Side chains at the interface of a minibinder and a carrier domain protein

The target was a carrier domain-containing protein from Bacillales: METTIAVKERLIEEKLIGFWNEILEQETIDTDSNFFDLGGNSLLAMQFIQMVKNNLGVRLPIKVMFEQSTIKELSVLIKQLDDMQKLS

The starting binder was a minibinder of 93 residues: SRLRRQVMRGLGRIARRVERLSEEHPELKVRLAGAADLAHAAAKAILAGDDAALRRIERRLRRIEREAPPPVAGLARAIRRFIRIHRRRARQQ

Structure prediction before any mutation:
């Protein structure tokens, strides 16, 4: 049985898949692949970060894109950053 | 491995500089992103031991350092230092 936190992380995953579909022009995203492995680059990574800020209200540091983060890992991090913003 | 971790930490510092410079100089964002891609490629080449790729990347960085506006040239210089440090570390393994 999944917790409320895991449900929120899955909802974030679905949004990130949509952002990556749009930016990378791919209909099927391997959620275990990192952005650069799917053909991303630094300019597209900056575009993705802007989409996350605009749609989810979270500022994602570009270094996490370089650290081979997957959609699952990014969803966890975005949830954590969102929680920290609400506490301030 | 220790080398991989050290290289990724260095790449993270470059990424933070790119982020700051892109905010300070939005008109240079595309050039800063291009240099960042060279840093990412250099990290991969260091970990793979691909000296030919590193030579090509360093040649492009030297040209950027000579010809680009100061924020981009400064970034290229920082990336060249990153390459020197981690190449030396890779040889020591």
């Amino acid at each position: 049985m999944e917790t409320t936190i895991a449900v929120k992380e899955r909802l974030i995953e679905e949004k990130l898949i949509g952002f990556w579909n749009e930016i990378l022009e791919q209909e099927t995203i391997d959620t275990d692949s990192n952005f650069f492995d799917l053909g991303g680059n630094s300019l597209l990574a900056m575009q993705f970060i802007q989409m996350v800020k605009n749609n989810l209200g979270v500022r994602l540091p570009i270094k996490v894109m370089f650290e081979q983060s997957t959609i699952k890992e990014l969803s966890v991090l975005i949830k954590q950053l969102d929680d920290m913003q609400k506490l301030s | 491995s220790r080398l991989r971790r050290q290289v990724m930490r260095g790449l993270g510092r470059i990424a933070r500089r790119v982020e700051r410079l892109s905010e300070e100089h939005p008109e240079l964002k595309v050039r800063l992103a291009g240099a960042a891609d060279l840093a990412h490629a250099a990290a991969k080449a260091i970990l793979a031991g691909d000296d030919a790729a590193l030579r090509r990347i360093e040649r492009r960085l030297r040209r950027i350092e000579r010809e680009a506006p100061p924020p981009v040239a400064g970034l290229a210089r920082a990336i060249r230092r990153f390459i020197r440090i981690h190449r030396r570390r890779a040889r020591q393994q």

The site on the target was mostly helical. Its helices supplied the hydrophobic residues Phe36, Leu43, Met46, Ile62 and Phe66, along with Ser42 and Lys63, while Asn41, Arg59 and Pro61 lay in loops. The binder faced this surface with its first two helices.

Every structure and every effect on binding described here was computed, not measured. Each design added a mutation to the best sequence so far, called the working design, and was compared with it.

The first design carried D37H in helix 2, where the binder's Asp37 lay against target Ser42 and hydrogen-bonded to its backbone and side chain. Following D37H, predicted binding to the target was greatly reduced. The variant could not be placed on the target with confidence. A bulkier, mostly neutral ring probably could not reproduce the hydrogen bonds of a compact carboxylate.

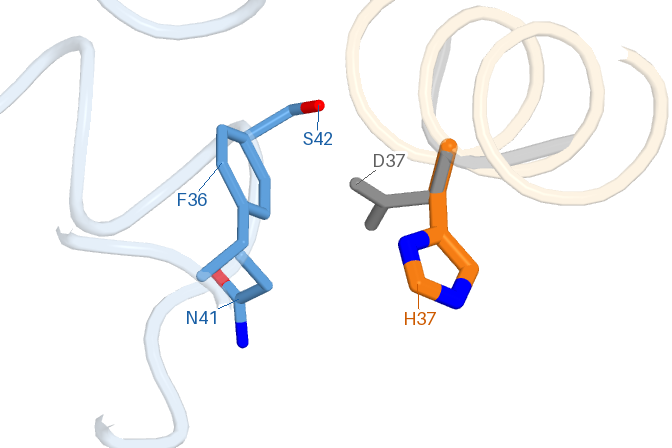
D37H is overlaid on the earlier design's pose, with the old side chain gray, the new one orange, and target Phe36, Asn41 and Ser42 blue. Dashes in these pictures mark polar contacts in a single prediction; the text goes by what most predictions agree on, which may be fewer bonds.

G12A added a methyl group in helix 1, where the binder's Gly12 only grazed target Lys63. The mutation was evaluated for its effect on binding, and the prediction was strongly unfavorable. No reliable complex emerged. So faint a contact explains little, although glycine may have allowed a close approach that left no room for a side chain.

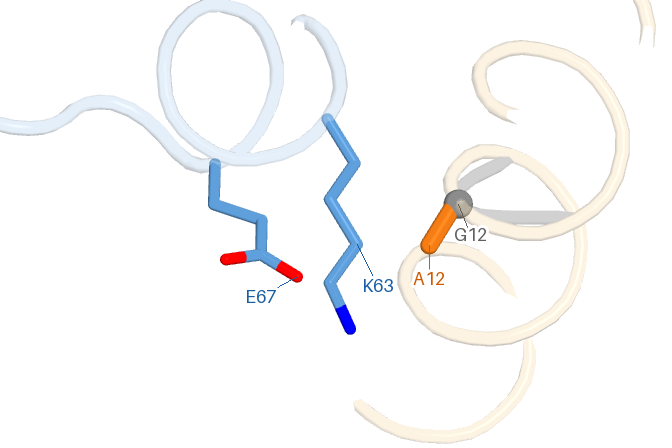
G12A is superimposed on the earlier design's pose near target Lys63 and Glu67.

A36G removed the methyl group of the binder's Ala36, which rested against target Phe66 from helix 2. The A36G variant was predicted to bind much less strongly. Its position on the target was uncertain. Glycine probably cost a hydrophobic contact, and its flexible backbone may also have loosened the helix.

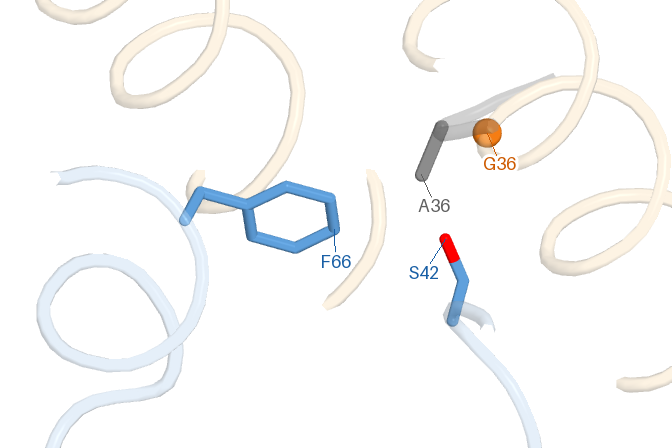
A36G is shown beside target Ser42 and Phe66.

A33M lengthened the binder's Ala33, a helix 2 residue nestled among target Ser42, Leu43 and Met46. Following A33M, computed binding fell sharply. The modelling gave no dependable arrangement of the two chains. Methionine suits hydrophobic neighbors chemically, so the likely difficulty was its size in a space that alanine already filled.

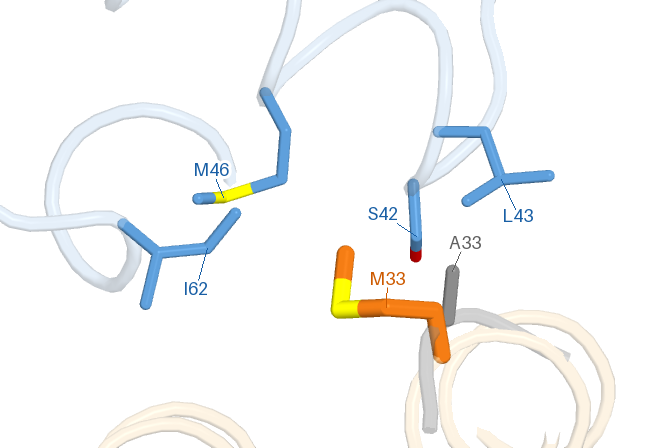
A33M is shown among target Ser42, Leu43, Met46 and Ile62.

R4H changed the binder's Arg4, which sat early in helix 1 and made only glancing contact with target Gln68. When its effect on binding was modelled, the call was unfavorable. The variant had no well-defined placement, a result that the marginal contact of the arginine did not explain. The starting sequence remained the working design.

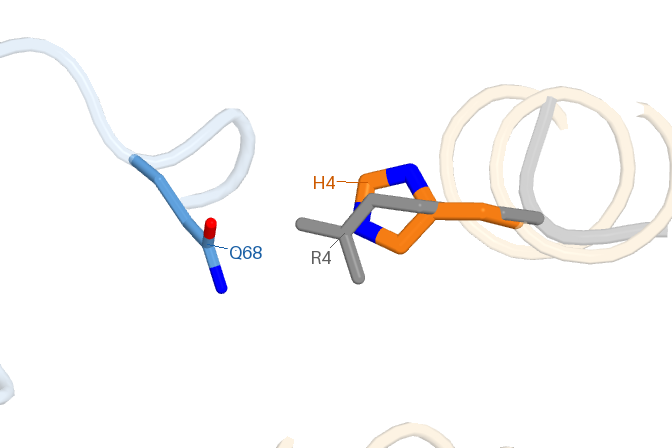
R4H is shown near target Gln68.

R16D reversed the charge of the binder's Arg16, a helix 1 residue with no consistent target contact. The R16D variant was expected to bind more strongly. The new Asp16 formed a salt bridge with target Lys63, so the mutation probably replaced a repulsion between positive charges with an attraction. A residue that touches nothing can still lie within reach of a useful partner. R16D was carried forward into the working design.

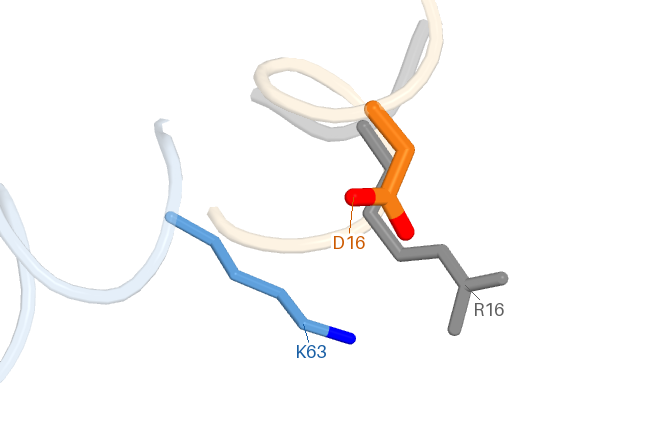
R16D is shown with target Lys63.

D37P put proline in place of the binder's Asp37, the hydrogen-bonding partner of target Ser42. Following D37P, modelled binding was severely reduced. No trustworthy bound structure was obtained. Proline has no side chain group that can accept a hydrogen bond, and it lacks the backbone NH that helps hold a helix together, so it may have harmed both the contact and helix 2.

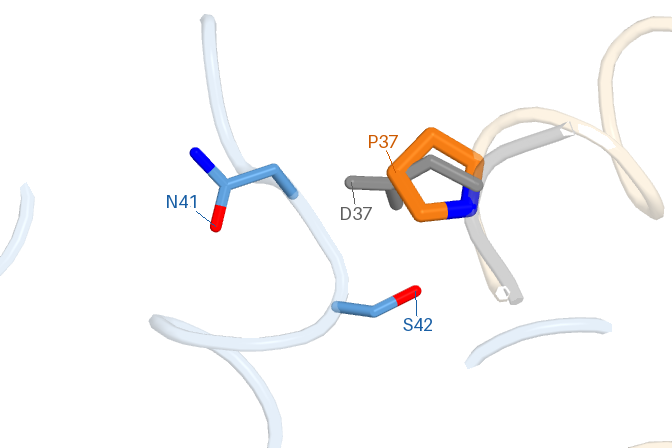
D37P is laid onto the earlier design's pose beside target Asn41 and Ser42.

H40N replaced the binder's His40, whose ring projected from helix 2 against target Phe36 and Phe66. The computed verdict on binding was strongly unfavorable. How this variant would sit on the target was unresolved. Asparagine can mimic some hydrogen bonding of histidine but has no aromatic ring, which suggests that the ring's broad contact with the phenylalanines was what mattered.

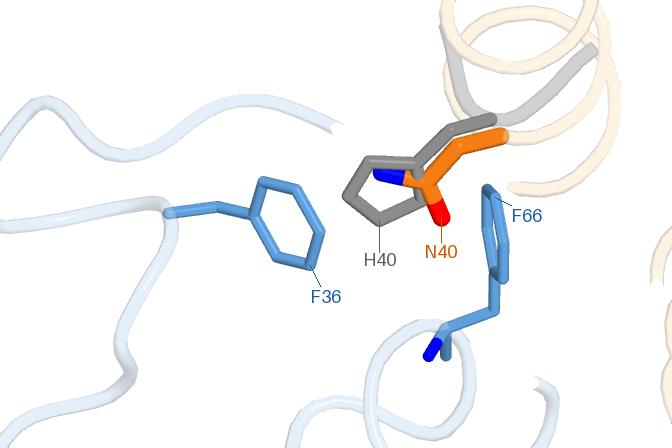
H40N is shown with target Phe36 and Phe66.

E19D shortened the binder's Glu19 in helix 1. In the working design this residue touched target Ile62, without the backbone hydrogen bond seen in the starting complex. The E19D variant was predicted to bind more strongly. Asp19 kept the contact and hydrogen-bonded to the backbone of target Ile62, while the binder's Val30 regained a contact with target Leu43. Better hydrogen bond geometry may have helped seat both helices. E19D joined R16D in the working design.

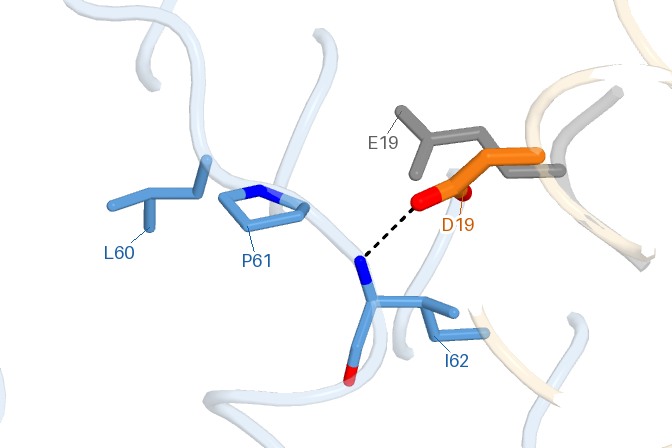
E19D is shown alongside target Leu60, Pro61 and Ile62.

D19Q exchanged that aspartate, with its contact and backbone hydrogen bond to target Ile62, for a longer, neutral amide. Following D19Q, predicted binding was essentially unaltered. Gln19 hydrogen-bonded to the backbones of target Leu60 and Ile62 and lay against Pro61 and Ile62. Elsewhere, binder Val30 lost its contact with target Leu43, and binder Ala33 lost target Met46. The gains and losses may have cancelled, and neither a negative charge nor a short side chain seemed essential here. The working design kept Asp19.

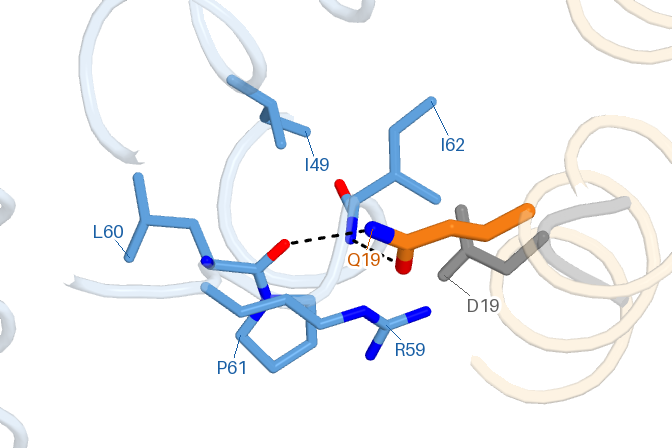
D19Q is shown with target Ile49, Arg59, Leu60, Pro61 and Ile62.

D16Q made the same exchange at the binder's Asp16, which was paired with target Lys63. Its effect on binding was evaluated, and the prediction was strongly unfavorable. The chains adopted no convincing arrangement. Loss of the salt bridge probably contributed, since glutamine is uncharged. That cannot be the whole explanation, however, because the starting binder had a defined interface with arginine here.

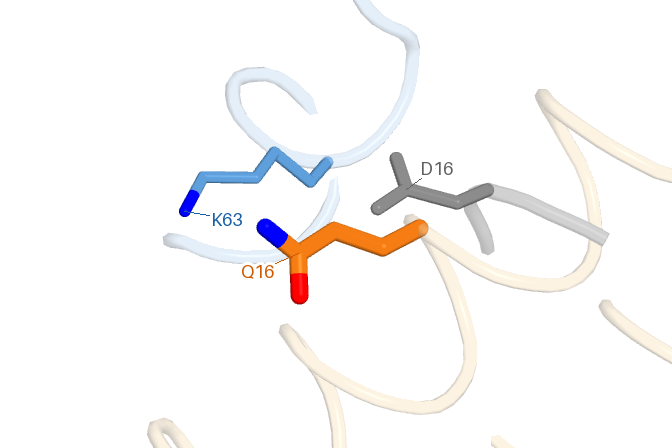
D16Q is shown next to target Lys63.

A33I introduced a branched side chain at the binder's Ala33, which sat close against target Ser42, Leu43 and Met46. The A33I variant was expected to bind far less strongly. It could not be positioned reliably. As with methionine, the added bulk probably held helix 2 away from the target.

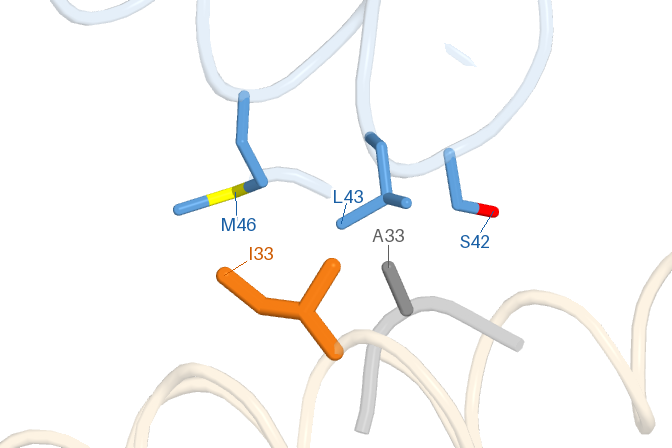
A33I is shown among target Ser42, Leu43 and Met46.

D37S offered a small hydroxyl in place of the carboxylate with which binder Asp37 engaged target Ser42. Following D37S, computed binding was greatly reduced. The geometry of the complex was left in doubt. Serine can form hydrogen bonds, but it probably lacked the reach and the paired oxygens to hold both backbone and side chain. Histidine, proline and serine thus all pointed to a need for the carboxylate.

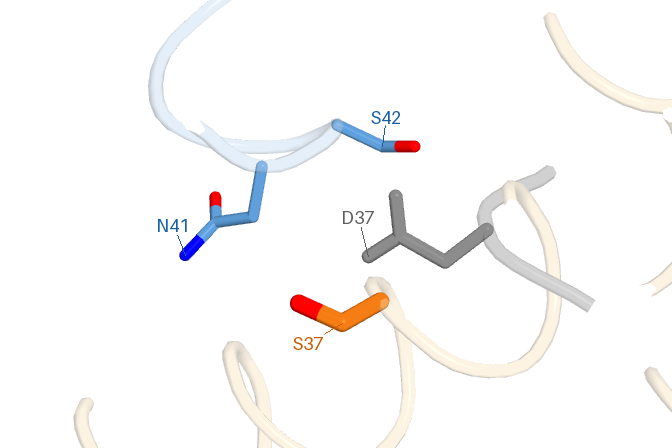
D37S is shown beside target Asn41 and Ser42.

A33V enlarged the binder's Ala33 more modestly, again within its contact with target Ser42, Leu43 and Met46. The call on its modelled binding was strongly unfavorable. No credible binding mode was found. Valine is a poorer helix former than alanine, but methionine favors helices and had also fared badly, so crowding was the simplest explanation for all three substitutions.

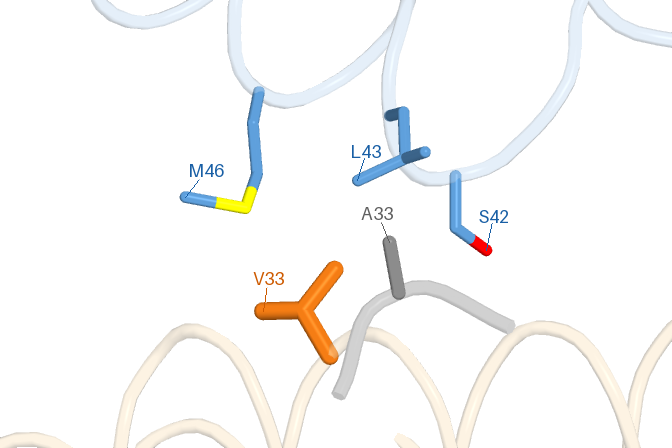
A33V is shown with target Ser42, Leu43 and Met46.

A15Y placed a large aromatic residue in helix 1, where the binder's Ala15 met target Lys63 and Phe66. The A15Y variant was predicted to bind less strongly. Tyr15 kept those neighbors, reached target Ile62 and hydrogen-bonded to target Ser42, so the contacts alone did not explain the decline. Fitting the ring may have strained the surrounding interface, a reminder that additional contacts need not improve a design. Ala15 was retained.

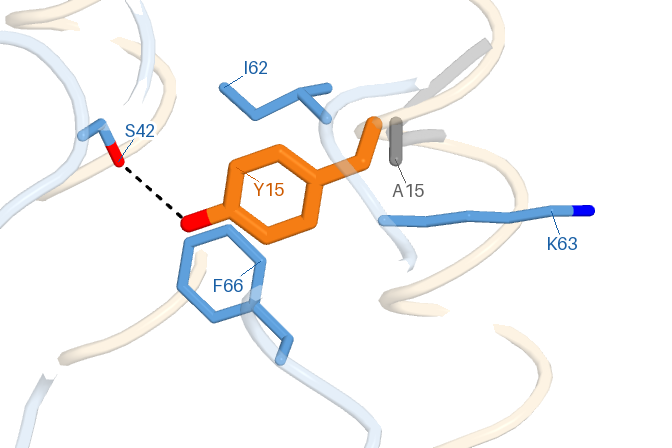
A15Y is shown among target Ser42, Ile62, Lys63 and Phe66.

A36L enlarged the binder's Ala36, which in the working design only brushed target Ser42 and Phe66. Following A36L, predicted binding was greatly enhanced. Leu36 pressed against both residues and extended to target Ile62. It probably filled a largely hydrophobic gap, a reading consistent with the poor result for glycine at the same position. A36L entered the working design.

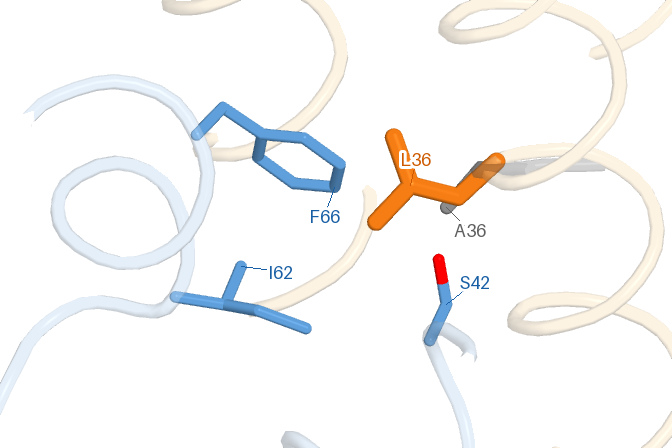
A36L is shown with target Ser42, Ile62 and Phe66.

The best design overall combined R16D, E19D and A36L. It ranked far above the start, and its interface was predicted with confidence.

Its sequence was: SRLRRQVMRGLGRIADRVDRLSEEHPELKVRLAGALDLAHAAAKAILAGDDAALRRIERRLRRIEREAPPPVAGLARAIRRFIRIHRRRARQQ

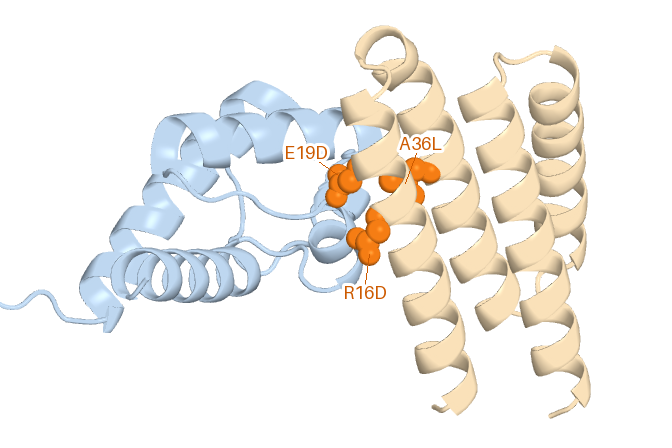
The whole final complex is shown with the target pale blue, the binder pale orange, and the side chains changed by R16D, E19D and A36L as orange spheres.

The predictions favored a binder that surrounded target Phe66 with well-fitted side chains. Leucine at binder position 36 reached both that ring and target Ile62, histidine at 40 spanned target Phe36 and Phe66, and alanine was preferred to tyrosine at 15. Binder Met8 and Leu11 also covered target Phe66, while binder Lys29 and Val30 met the patch around target Leu43, although none of these four was varied.

Among polar contacts, the predictions favored aspartate at binder position 37 for target Ser42, a negative charge at 16 for target Lys63, and aspartate or glutamine at 19 to hydrogen-bond with the backbone of target Ile62. Binder Glu23 also formed a salt bridge with target Arg59, but its contribution was untested.

The binder changes they disfavored were enlarging Gly12, Ala15 or Ala33, putting glycine at 36, giving up the carboxylates at 16 and 37 or the ring at 40, and replacing Arg4 with histidine. Positions 33 and 36 held the broadest lesson: both began as alanine, a single helical turn apart, yet the predictions favored keeping the snugly fitted one small and giving the loosely fitted one a larger hydrophobic side chain.